# Editing a nanobody against SdhE

The surface this nanobody covers on SdhE, an FAD assembly factor from Alphaproteobacteria, combines helices and loops. Methionines, leucines and an isoleucine supply nonpolar patches, with charged side chains nearby and the C-terminal tail alongside.

Target sequence: MSSLKETPEARRKRLLWRASHRGMREMDLLLGGFARTHLDRLTGSELDELEAIIGLPDRELMGWILGDHPVPQLQATATLKALLSFRP

Starting nanobody: QVQLVESGGGSVQAGGSLRLSCVASGDTDNIAVIGWFRQAPGKEREGVAALVSNLRFRYYADSVKGRFTVSLDNAKNTVYLQMNSLKPEDTALYYCAARLYSTVVSSNPQEDFYWGQGTQVTVSA

Modelled complex:
């Protein structure tokens, strides 16, 4: 049985919803704002990077924002760096 | 291109209070994160409290929640750390630190921060 594929439009809507509904107001503001600003311009691997970031726990993202611990090299993508520098 | 100058450290007995100040100058409108780190002898530097998201939200390490309060006086470009119910384990060199929105985030985020010189807090039993 083949799996159904999500359209690019549906993918972007899902990512925006997840980024904006974290349950933590500062993460909704930062990550949701970033997604609203950038999602339409992201393609290919940039969307994959953003989806991975959206899948991370808020605690981990906040730790990087606050400088509490280093960003592992595999997670230090251009998309993550742009998020951490984003002015909401 | 932010300068940070801490003051307010000192010695106090357990249960006492101190208020630290951090005066920021330079490109202060570009600050993404500003707050306090501490380093006790033989330990790694750890985050204590910070202001984030256009300096609207306050974050605290679990070890200081309910005892420490970070605040901002915009008119004076000064960040405060009010430390109440101090314990001997709070003894450390306290640093004010800030990261700008313009900073490219590295794999070692503390390298992305501007740092003050530190102010010593000593809490005796």
């Amino acid at each position: 049985m083949s799996s159904l594929k999500e359209t690019p439009e549906a993918r972007r809507k899902r990512l925006l919803w997840r980024a904006s509904h974290r349950g933590m107001r500062e993460m909704d503001l930062l990550l949701g704002g970033f997604a609203r600003t950038h999602l339409d311009r992201l393609t290919g691997s940039e969307l994959d990077e953003l989806e991975a970031i959206i899948g991370l726990p808020d605690r981990e993202l906040m730790g990087w924002i606050l400088g509490d611990h280093p960003v592992p090299q595999l997670q230090a993508t251009a998309t993550l760096k742009a998020l951490l520098s984003f002015r909401p | 291109q932010v300068q940070l100058v801490e003051s307010g450290g000192g010695s106090v007995q357990a249960g006492g209070s101190l208020r630290l100040s951090c005066v920021a100058s330079g490109d202060t409108d570009n600050i993404a994160v500003i707050g306090w780190f501490r380093q006790a002898p033989g330990k790694e530097r750890e985050g204590v409290a910070a202001l984030v998201s256009n300096l609207r939200f306050r974050y605290y390490a679990d070890s200081v929640k309910g005892r420490f309060t970070v605040s901002l006086d915009n008119a004076k470009n000064t960040v405060y750390l009010q430390m109440n119910s101090l314990k001997p384990e709070d003894t450390a060199l306290y640093y004010c630190a800030a990261r700008l929105y313009s900073t490219v985030v590295s794999s070692n985020p503390q390298e992305d921060f501007y740092w003050g010189q530190g102010t010593q807090v000593t809490v005796s039993a």

Residues are numbered sequentially along each chain, not by an antibody scheme. Every structure here, and every gain, loss or unchanged result, is a computed estimate rather than a measurement. Each trial is compared with the baseline, the best design up to that point.

## Trial 1: R56F, Y101S and P109T

In the binder's CDR2, R56 grazes target L29. In CDR3, Y101 packs against target F86, R87 and P88, and P109 against target H69 and P70. The predicted effect of replacing all three is negative. No reliable pose emerges, and the blame cannot be assigned to one edit.

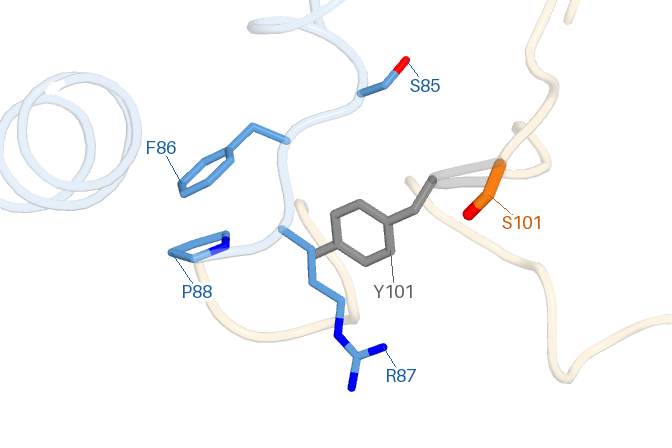
Y101S beside target S85, F86, R87 and P88, with the old side chain gray, the new one orange and target residues blue. Each close-up shows one of several predicted models, with close polar atoms joined by dashes; only those that persist from model to model count as bonds in the text.

## Trial 2: E111K

This edit reverses the charge of a CDR3 residue with no lasting target contact. The predicted effect is neutral, and the baseline stays. Lysine finds no partner either, which may explain the indifference, although binder V33 loses its packing on target L66, and binder N54 its hydrogen bond to the target P88 backbone.

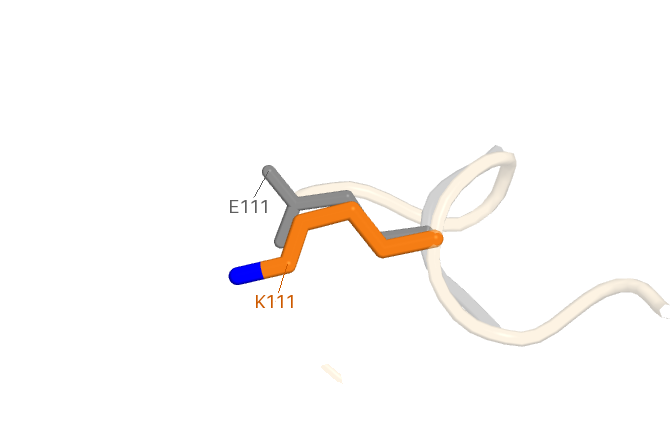
E111K, with no target residue close enough to draw.

## Trial 3: Y101P

Proline replaces the tyrosine lying against the target's tail at F86, R87 and P88. The predicted effect is strongly negative, with no dependable pose. Proline removes the broad aromatic face and constrains the backbone, and either could matter.

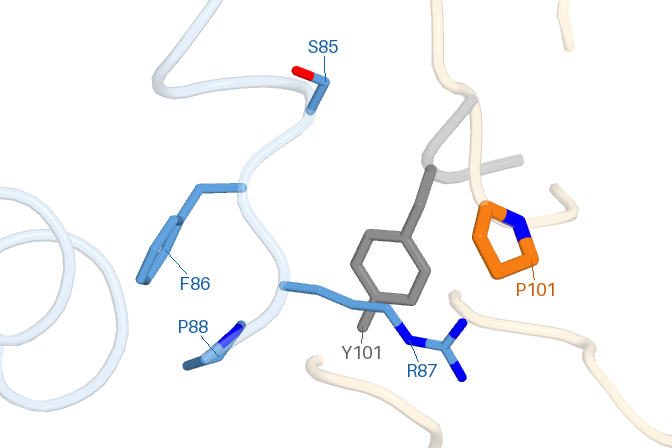
Y101P with target S85, F86, R87 and P88.

## Trial 4: Y101T

The same tyrosine on the target's tail becomes threonine. A large negative effect is predicted, and the binder's placement is uncertain. Threonine keeps a hydroxyl but probably cannot span the surface the ring covers.

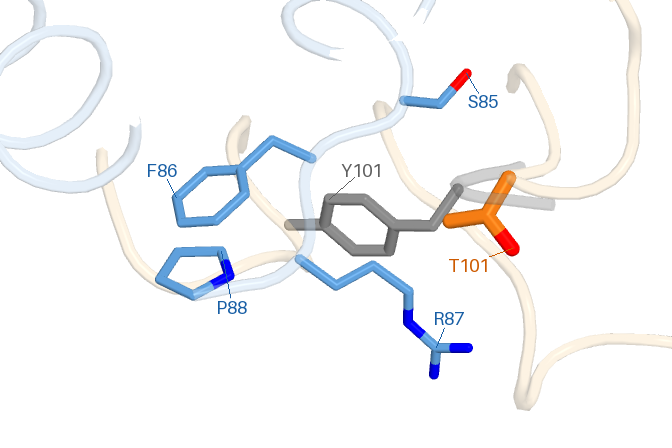
Y101T beside target S85 through P88.

## Trial 5: F57L

In CDR2, F57 rests on target R25, E26 and L29. With leucine there, the predicted effect is sharply negative and no trustworthy pose remains. Leucine is also hydrophobic, so its branched shape may suit this helical patch poorly.

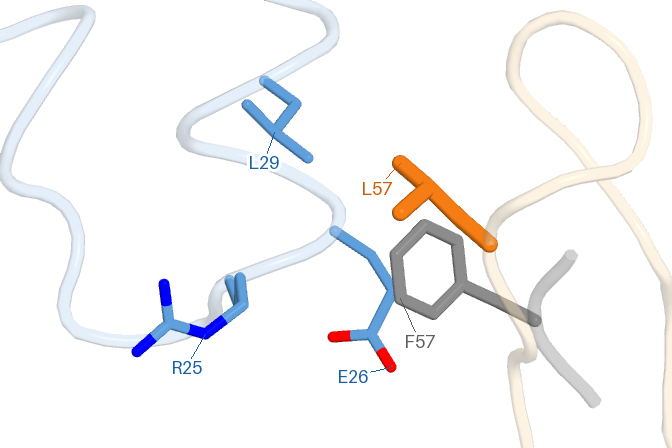
F57L with target R25, E26 and L29.

## Trial 6: F113I

The CDR3 residue F113 packs against target L66 and G67. Isoleucine has a negative predicted effect and leaves the pose unresolved. A flat ring can lie close to glycine's exposed backbone, which a branched side chain may struggle to match.

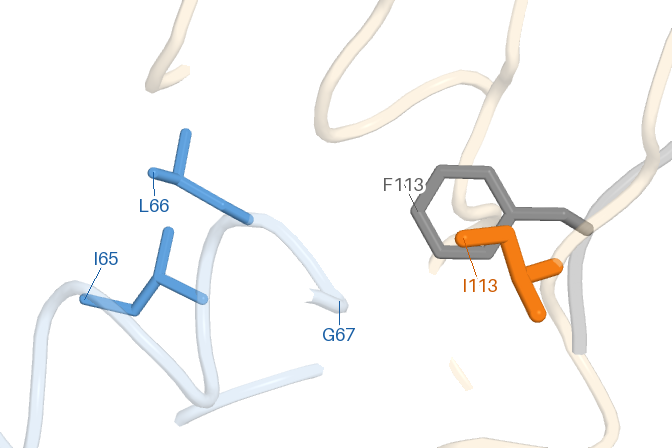
F113I with target I65, L66 and G67.

## Trial 7: V52S

In CDR2, V52 only brushes target M62, I65 and L66. For serine, the predicted effect is strongly negative, without a credible pose. Such light contacts hardly explain the loss, though a hydroxyl may be unwelcome among nonpolar neighbours, or valine may support the loop.

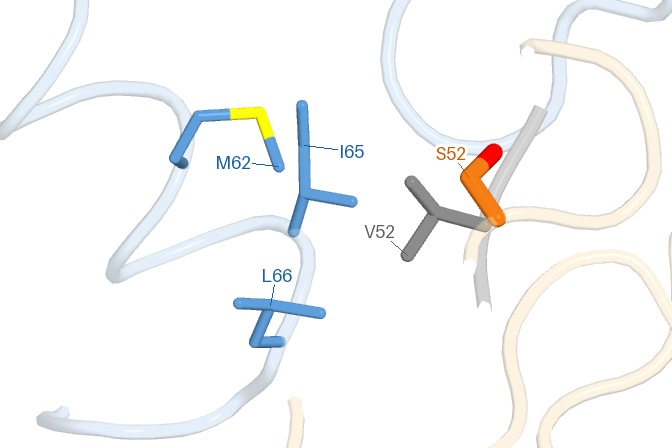
V52S with target M62, I65 and L66.

## Trial 8: Y101L

Leucine takes the place of the ring against target F86, R87 and P88. The predicted effect is heavily negative, and the complex cannot be modelled with confidence. Hydrophobicity alone seems insufficient here.

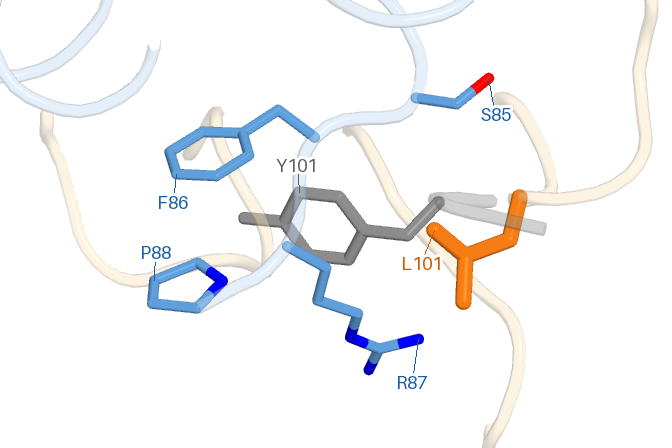
Y101L next to target S85 through P88.

## Trial 9: F57N

Asparagine replaces the phenylalanine on target R25, E26 and L29. The prediction is a large negative effect, with no settled pose. Neither a polar nor an aliphatic side chain seems to substitute for the ring in these surroundings.

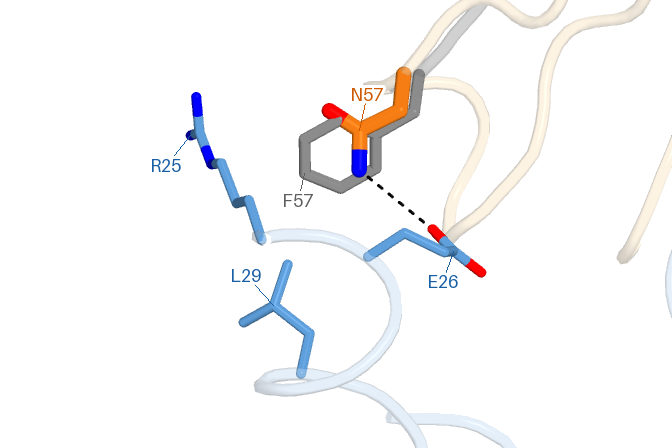
F57N beside target R25, E26 and L29.

## Trial 10: Y101K

A flexible, charged lysine replaces the tyrosine that contacts target F86, R87 and P88. The predicted effect is strongly negative, and the pose is unreliable. Besides losing the ring, the binder may suffer from placing positive charge near target R87.

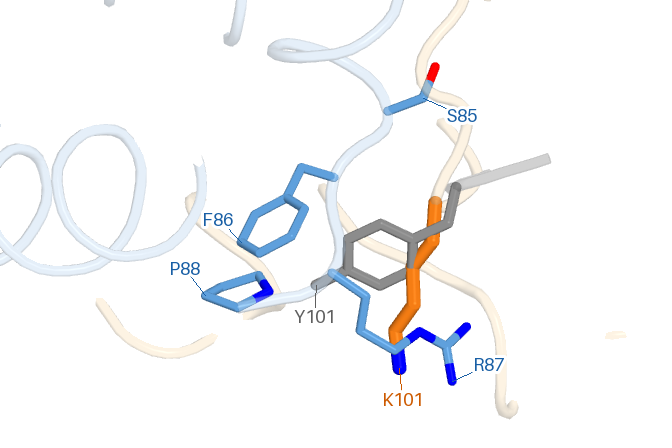
Y101K laid onto the earlier design's pose, with target S85 through P88.

## Trial 11: Y101I

Isoleucine now stands in for the tyrosine on the target's tail. Its predicted effect is negative by a wide margin, with no convincing pose. The varied replacements at this position all lack an aromatic ring, suggesting that the tail favors one.

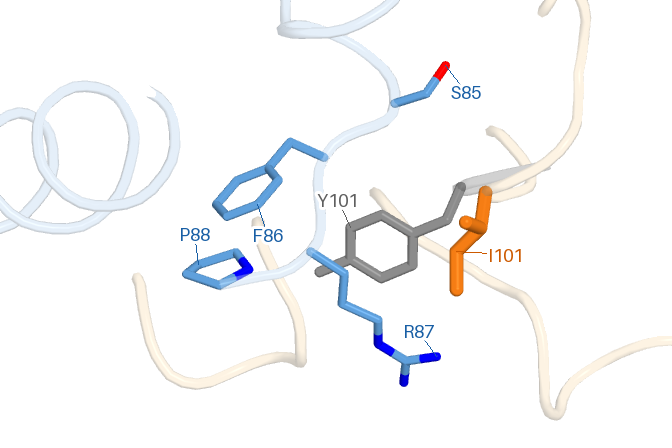
Y101I with target S85 through P88.

## Trial 12: Y59G

In CDR2, Y59 packs on target M62 and L66, and glycine removes its side chain entirely. The predicted effect is roughly neutral, so the baseline is unchanged.

G59 just grazes target L66, and binder N54 loses its bond to target P88. However, binder V52 now packs on target I65, and binder L55 on target E26 and L29, which may offset the losses.

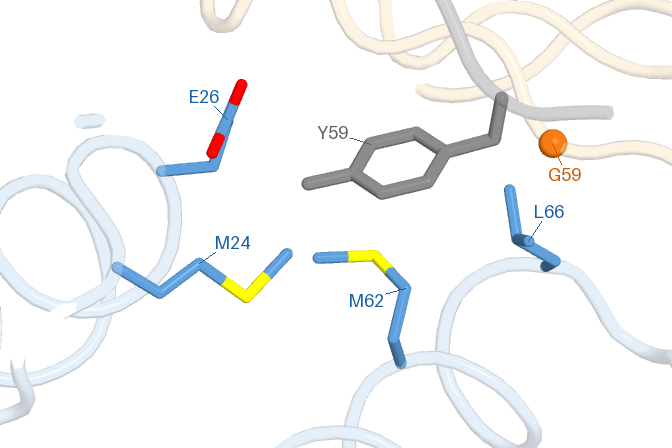
Y59G with target M24, E26, M62 and L66.

## Trial 13: Y59H

Histidine offers a smaller, more polar ring in place of the tyrosine on target M62 and L66. The predicted effect is positive, and Y59H enters the baseline.

H59 packs on the same residues, so the contacts do not explain the gain. A compact ring may simply fit more comfortably.

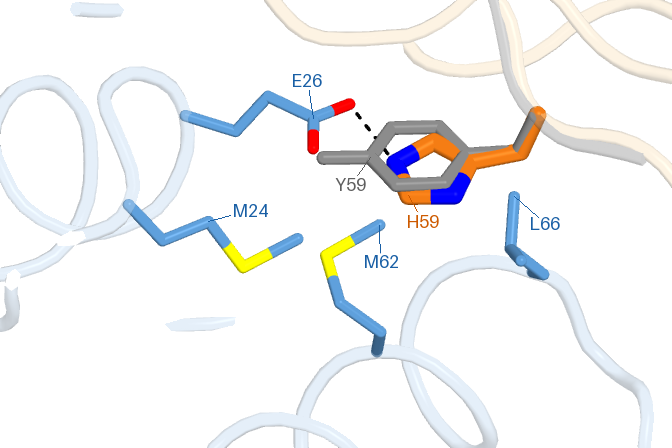
Y59H with target M24, E26, M62 and L66.

## Trial 14: Y101E, S107L and F113Y

These edits all fall in CDR3. Y101 lies on the target's tail, S107 forms a backbone-to-backbone hydrogen bond with target V71, and F113 covers target L66 and G67. Together they have a strongly negative predicted effect and yield no reliable pose. Losing the ring at 101 could suffice, so the other two edits cannot be judged.

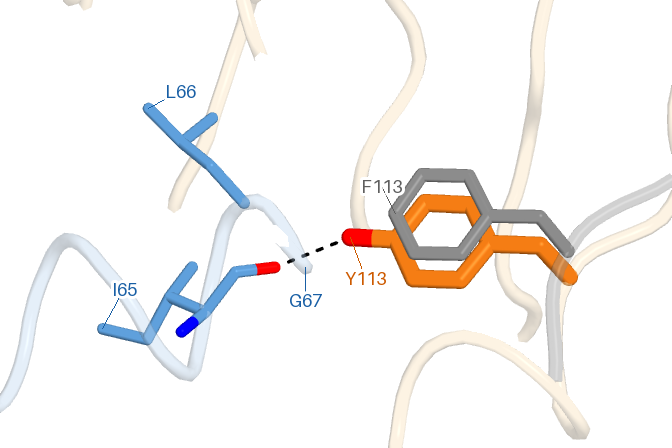
F113Y with target I65, L66 and G67.

## Trial 15: S107G

Glycine replaces the serine whose backbone bonds to target V71. The predicted effect is strongly positive, and S107G joins Y59H in the baseline.

The backbone bond survives, while binder V105 gains packing on target K81 and binder P109 on target G67. Glycine permits backbone angles that other residues disfavor, which may let CDR3 settle closer.

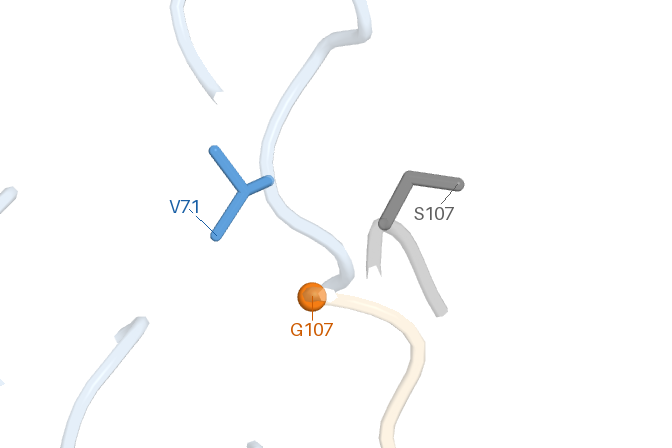
S107G with target V71.

## Trial 16: S53I, F57G and V105L

In the baseline's CDR2, S53 hydrogen-bonds to target E26, and F57 packs on target E26 and L29. In CDR3, V105 packs on target K81 and L84. The combined predicted effect is positive, and all three edits are carried forward.

I53 has no lasting contact, and G57 only skims target R25 and E26. Binder L55, however, now packs on target E26 and L29 and makes a backbone hydrogen bond to target R25. L105 retains valine's packing and adds a backbone bond to target K81.

Glycine may let L55 take over the ring's role in a way that leucine or asparagine at 57 does not. The baseline has also changed since those trials, and no single edit can claim the gain.

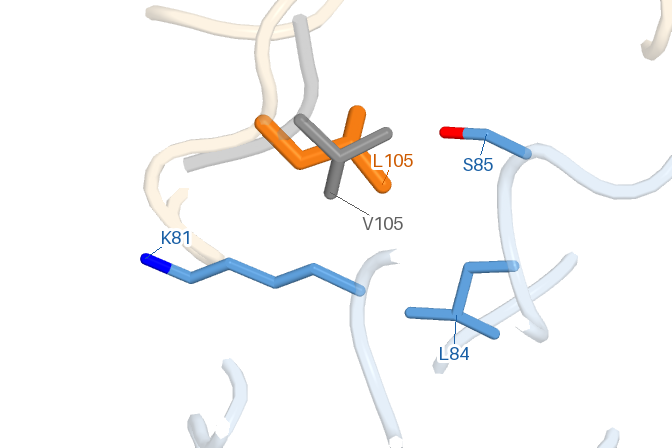
V105L with target K81, L84 and S85.

## Trial 17: V52I, S106T and G107P

Binder V52 packs on target I65, S106 brushes target K81, and G107 holds the backbone bond to target V71. For this trio, the predicted effect is markedly negative.

I52 packs more broadly, on target M62, I65 and L66, but T106 has no stable contact and P107 merely grazes target Q73. Backbone bonds appear from binder G57 to target E26 and binder Y101 to target S85, while those from binder R56 to target R25 and binder L105 to target K81 vanish. Proline is rigid and lacks an amide hydrogen, making the lost V71 bond a plausible cause, though this edit is not isolated.

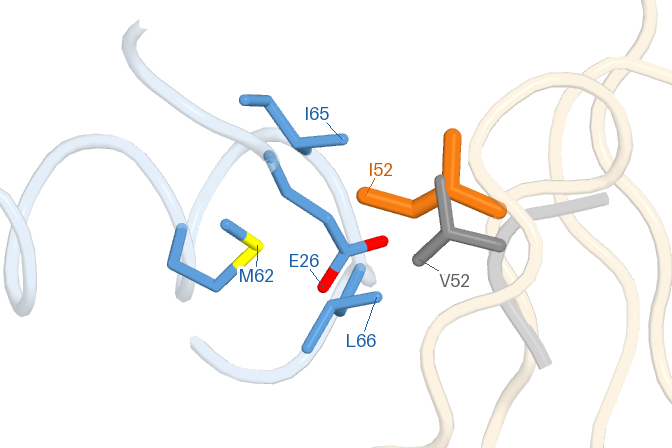
V52I with target E26, M62, I65 and L66.

## Trial 18: F113D

Aspartate replaces the ring on target L66 and G67. A large negative effect is predicted, and the pose shifts.

D113 makes no lasting contact. Binder Y101 gains packing on target S85, but binder V33 loses target L66, framework residue F37 loses target G67, and binder L55 loses its bond to target R25. The ring probably anchors a nonpolar cluster that a small, charged side chain cannot sustain.

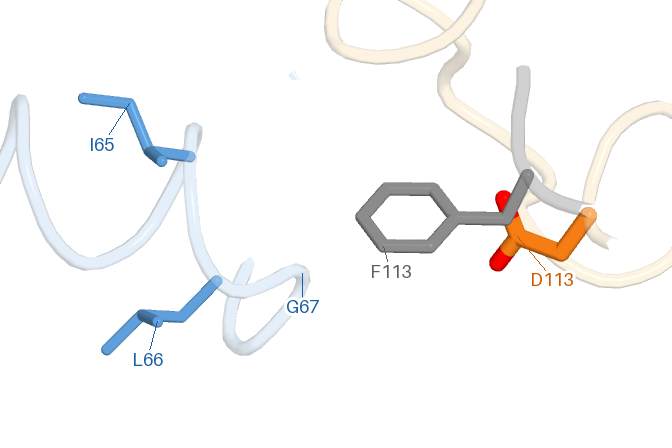
F113D with target I65, L66 and G67.

## Trial 19: T103F, N108F and F113N

In CDR3, T103 lightly contacts target S85, N108 brushes target P70, and F113 packs on target L66 and G67. The predicted effect of the three edits is strongly negative.

None of the new residues holds a target contact. Binder L55 trades target L29 for L30, and binder R99 and Y101 gain packing on target G67 and S85, respectively. Binder V33 and F37 lose the same packing as with F113D, which points to the missing ring without proving it responsible.

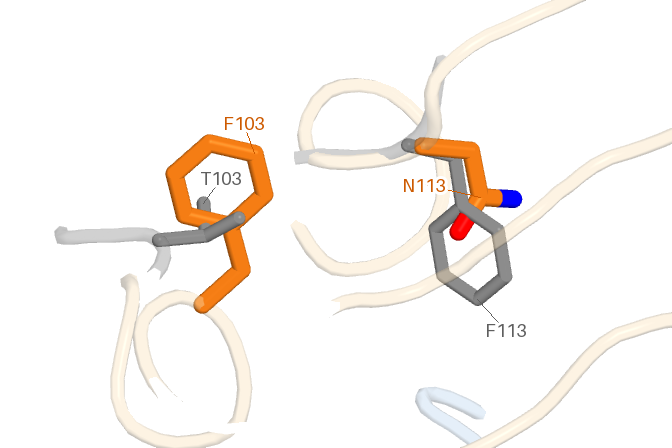
F113N and T103F, with the old binder laid onto the new pose and no target residue close enough to draw.

## What the predictions favor

The best design comes from trial 16 and carries S53I, F57G, Y59H, V105L and S107G. Its predicted improvement over the start is large, and its interface is modelled confidently.

Final nanobody: QVQLVESGGGSVQAGGSLRLSCVASGDTDNIAVIGWFRQAPGKEREGVAALVINLRGRHYADSVKGRFTVSLDNAKNTVYLQMNSLKPEDTALYYCAARLYSTVLSGNPQEDFYWGQGTQVTVSA

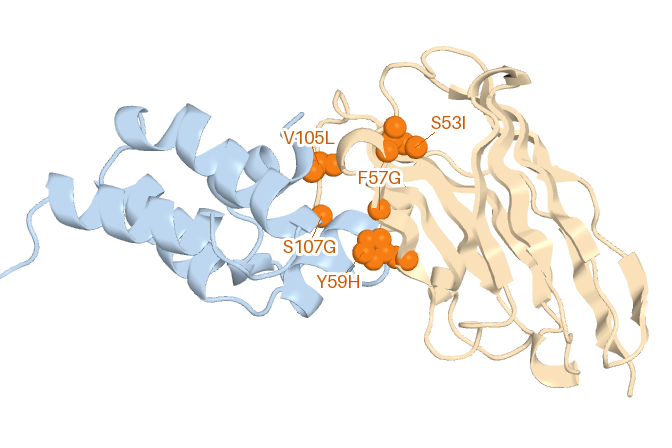
The final complex, with the target pale blue, the binder pale orange and side chains that differ from the start as orange spheres.

The predictions favor aromatic rings at two binder positions: Y101 against target F86 and R87, and F113 against target L66 and G67. Binder V33, F37 and V52 add nonpolar packing across target I65 to G67. At 59, a compact histidine covers target M62 and L66 and, in the final model, hydrogen-bonds to target E26.

Backbone hydrogen bonds complement this packing. Binder G107 pairs with target V71, R99 bonds to the backbone of target I65 and L84, and L105 bonds to target K81 while packing on K81 and L84. In CDR1, D29 and N30 engage target R87. The target's E26 and L29 patch appears to need hydrophobic cover, from either binder F57 or, alongside glycine at 57, binder L55.

The predictions argue against nonaromatic residues at binder positions 101 and 113, serine at 52, and leucine or asparagine alone at 57. Proline at 107 is also suspect, since the favored designs have a flexible glycine there and keep the backbone bond to target V71.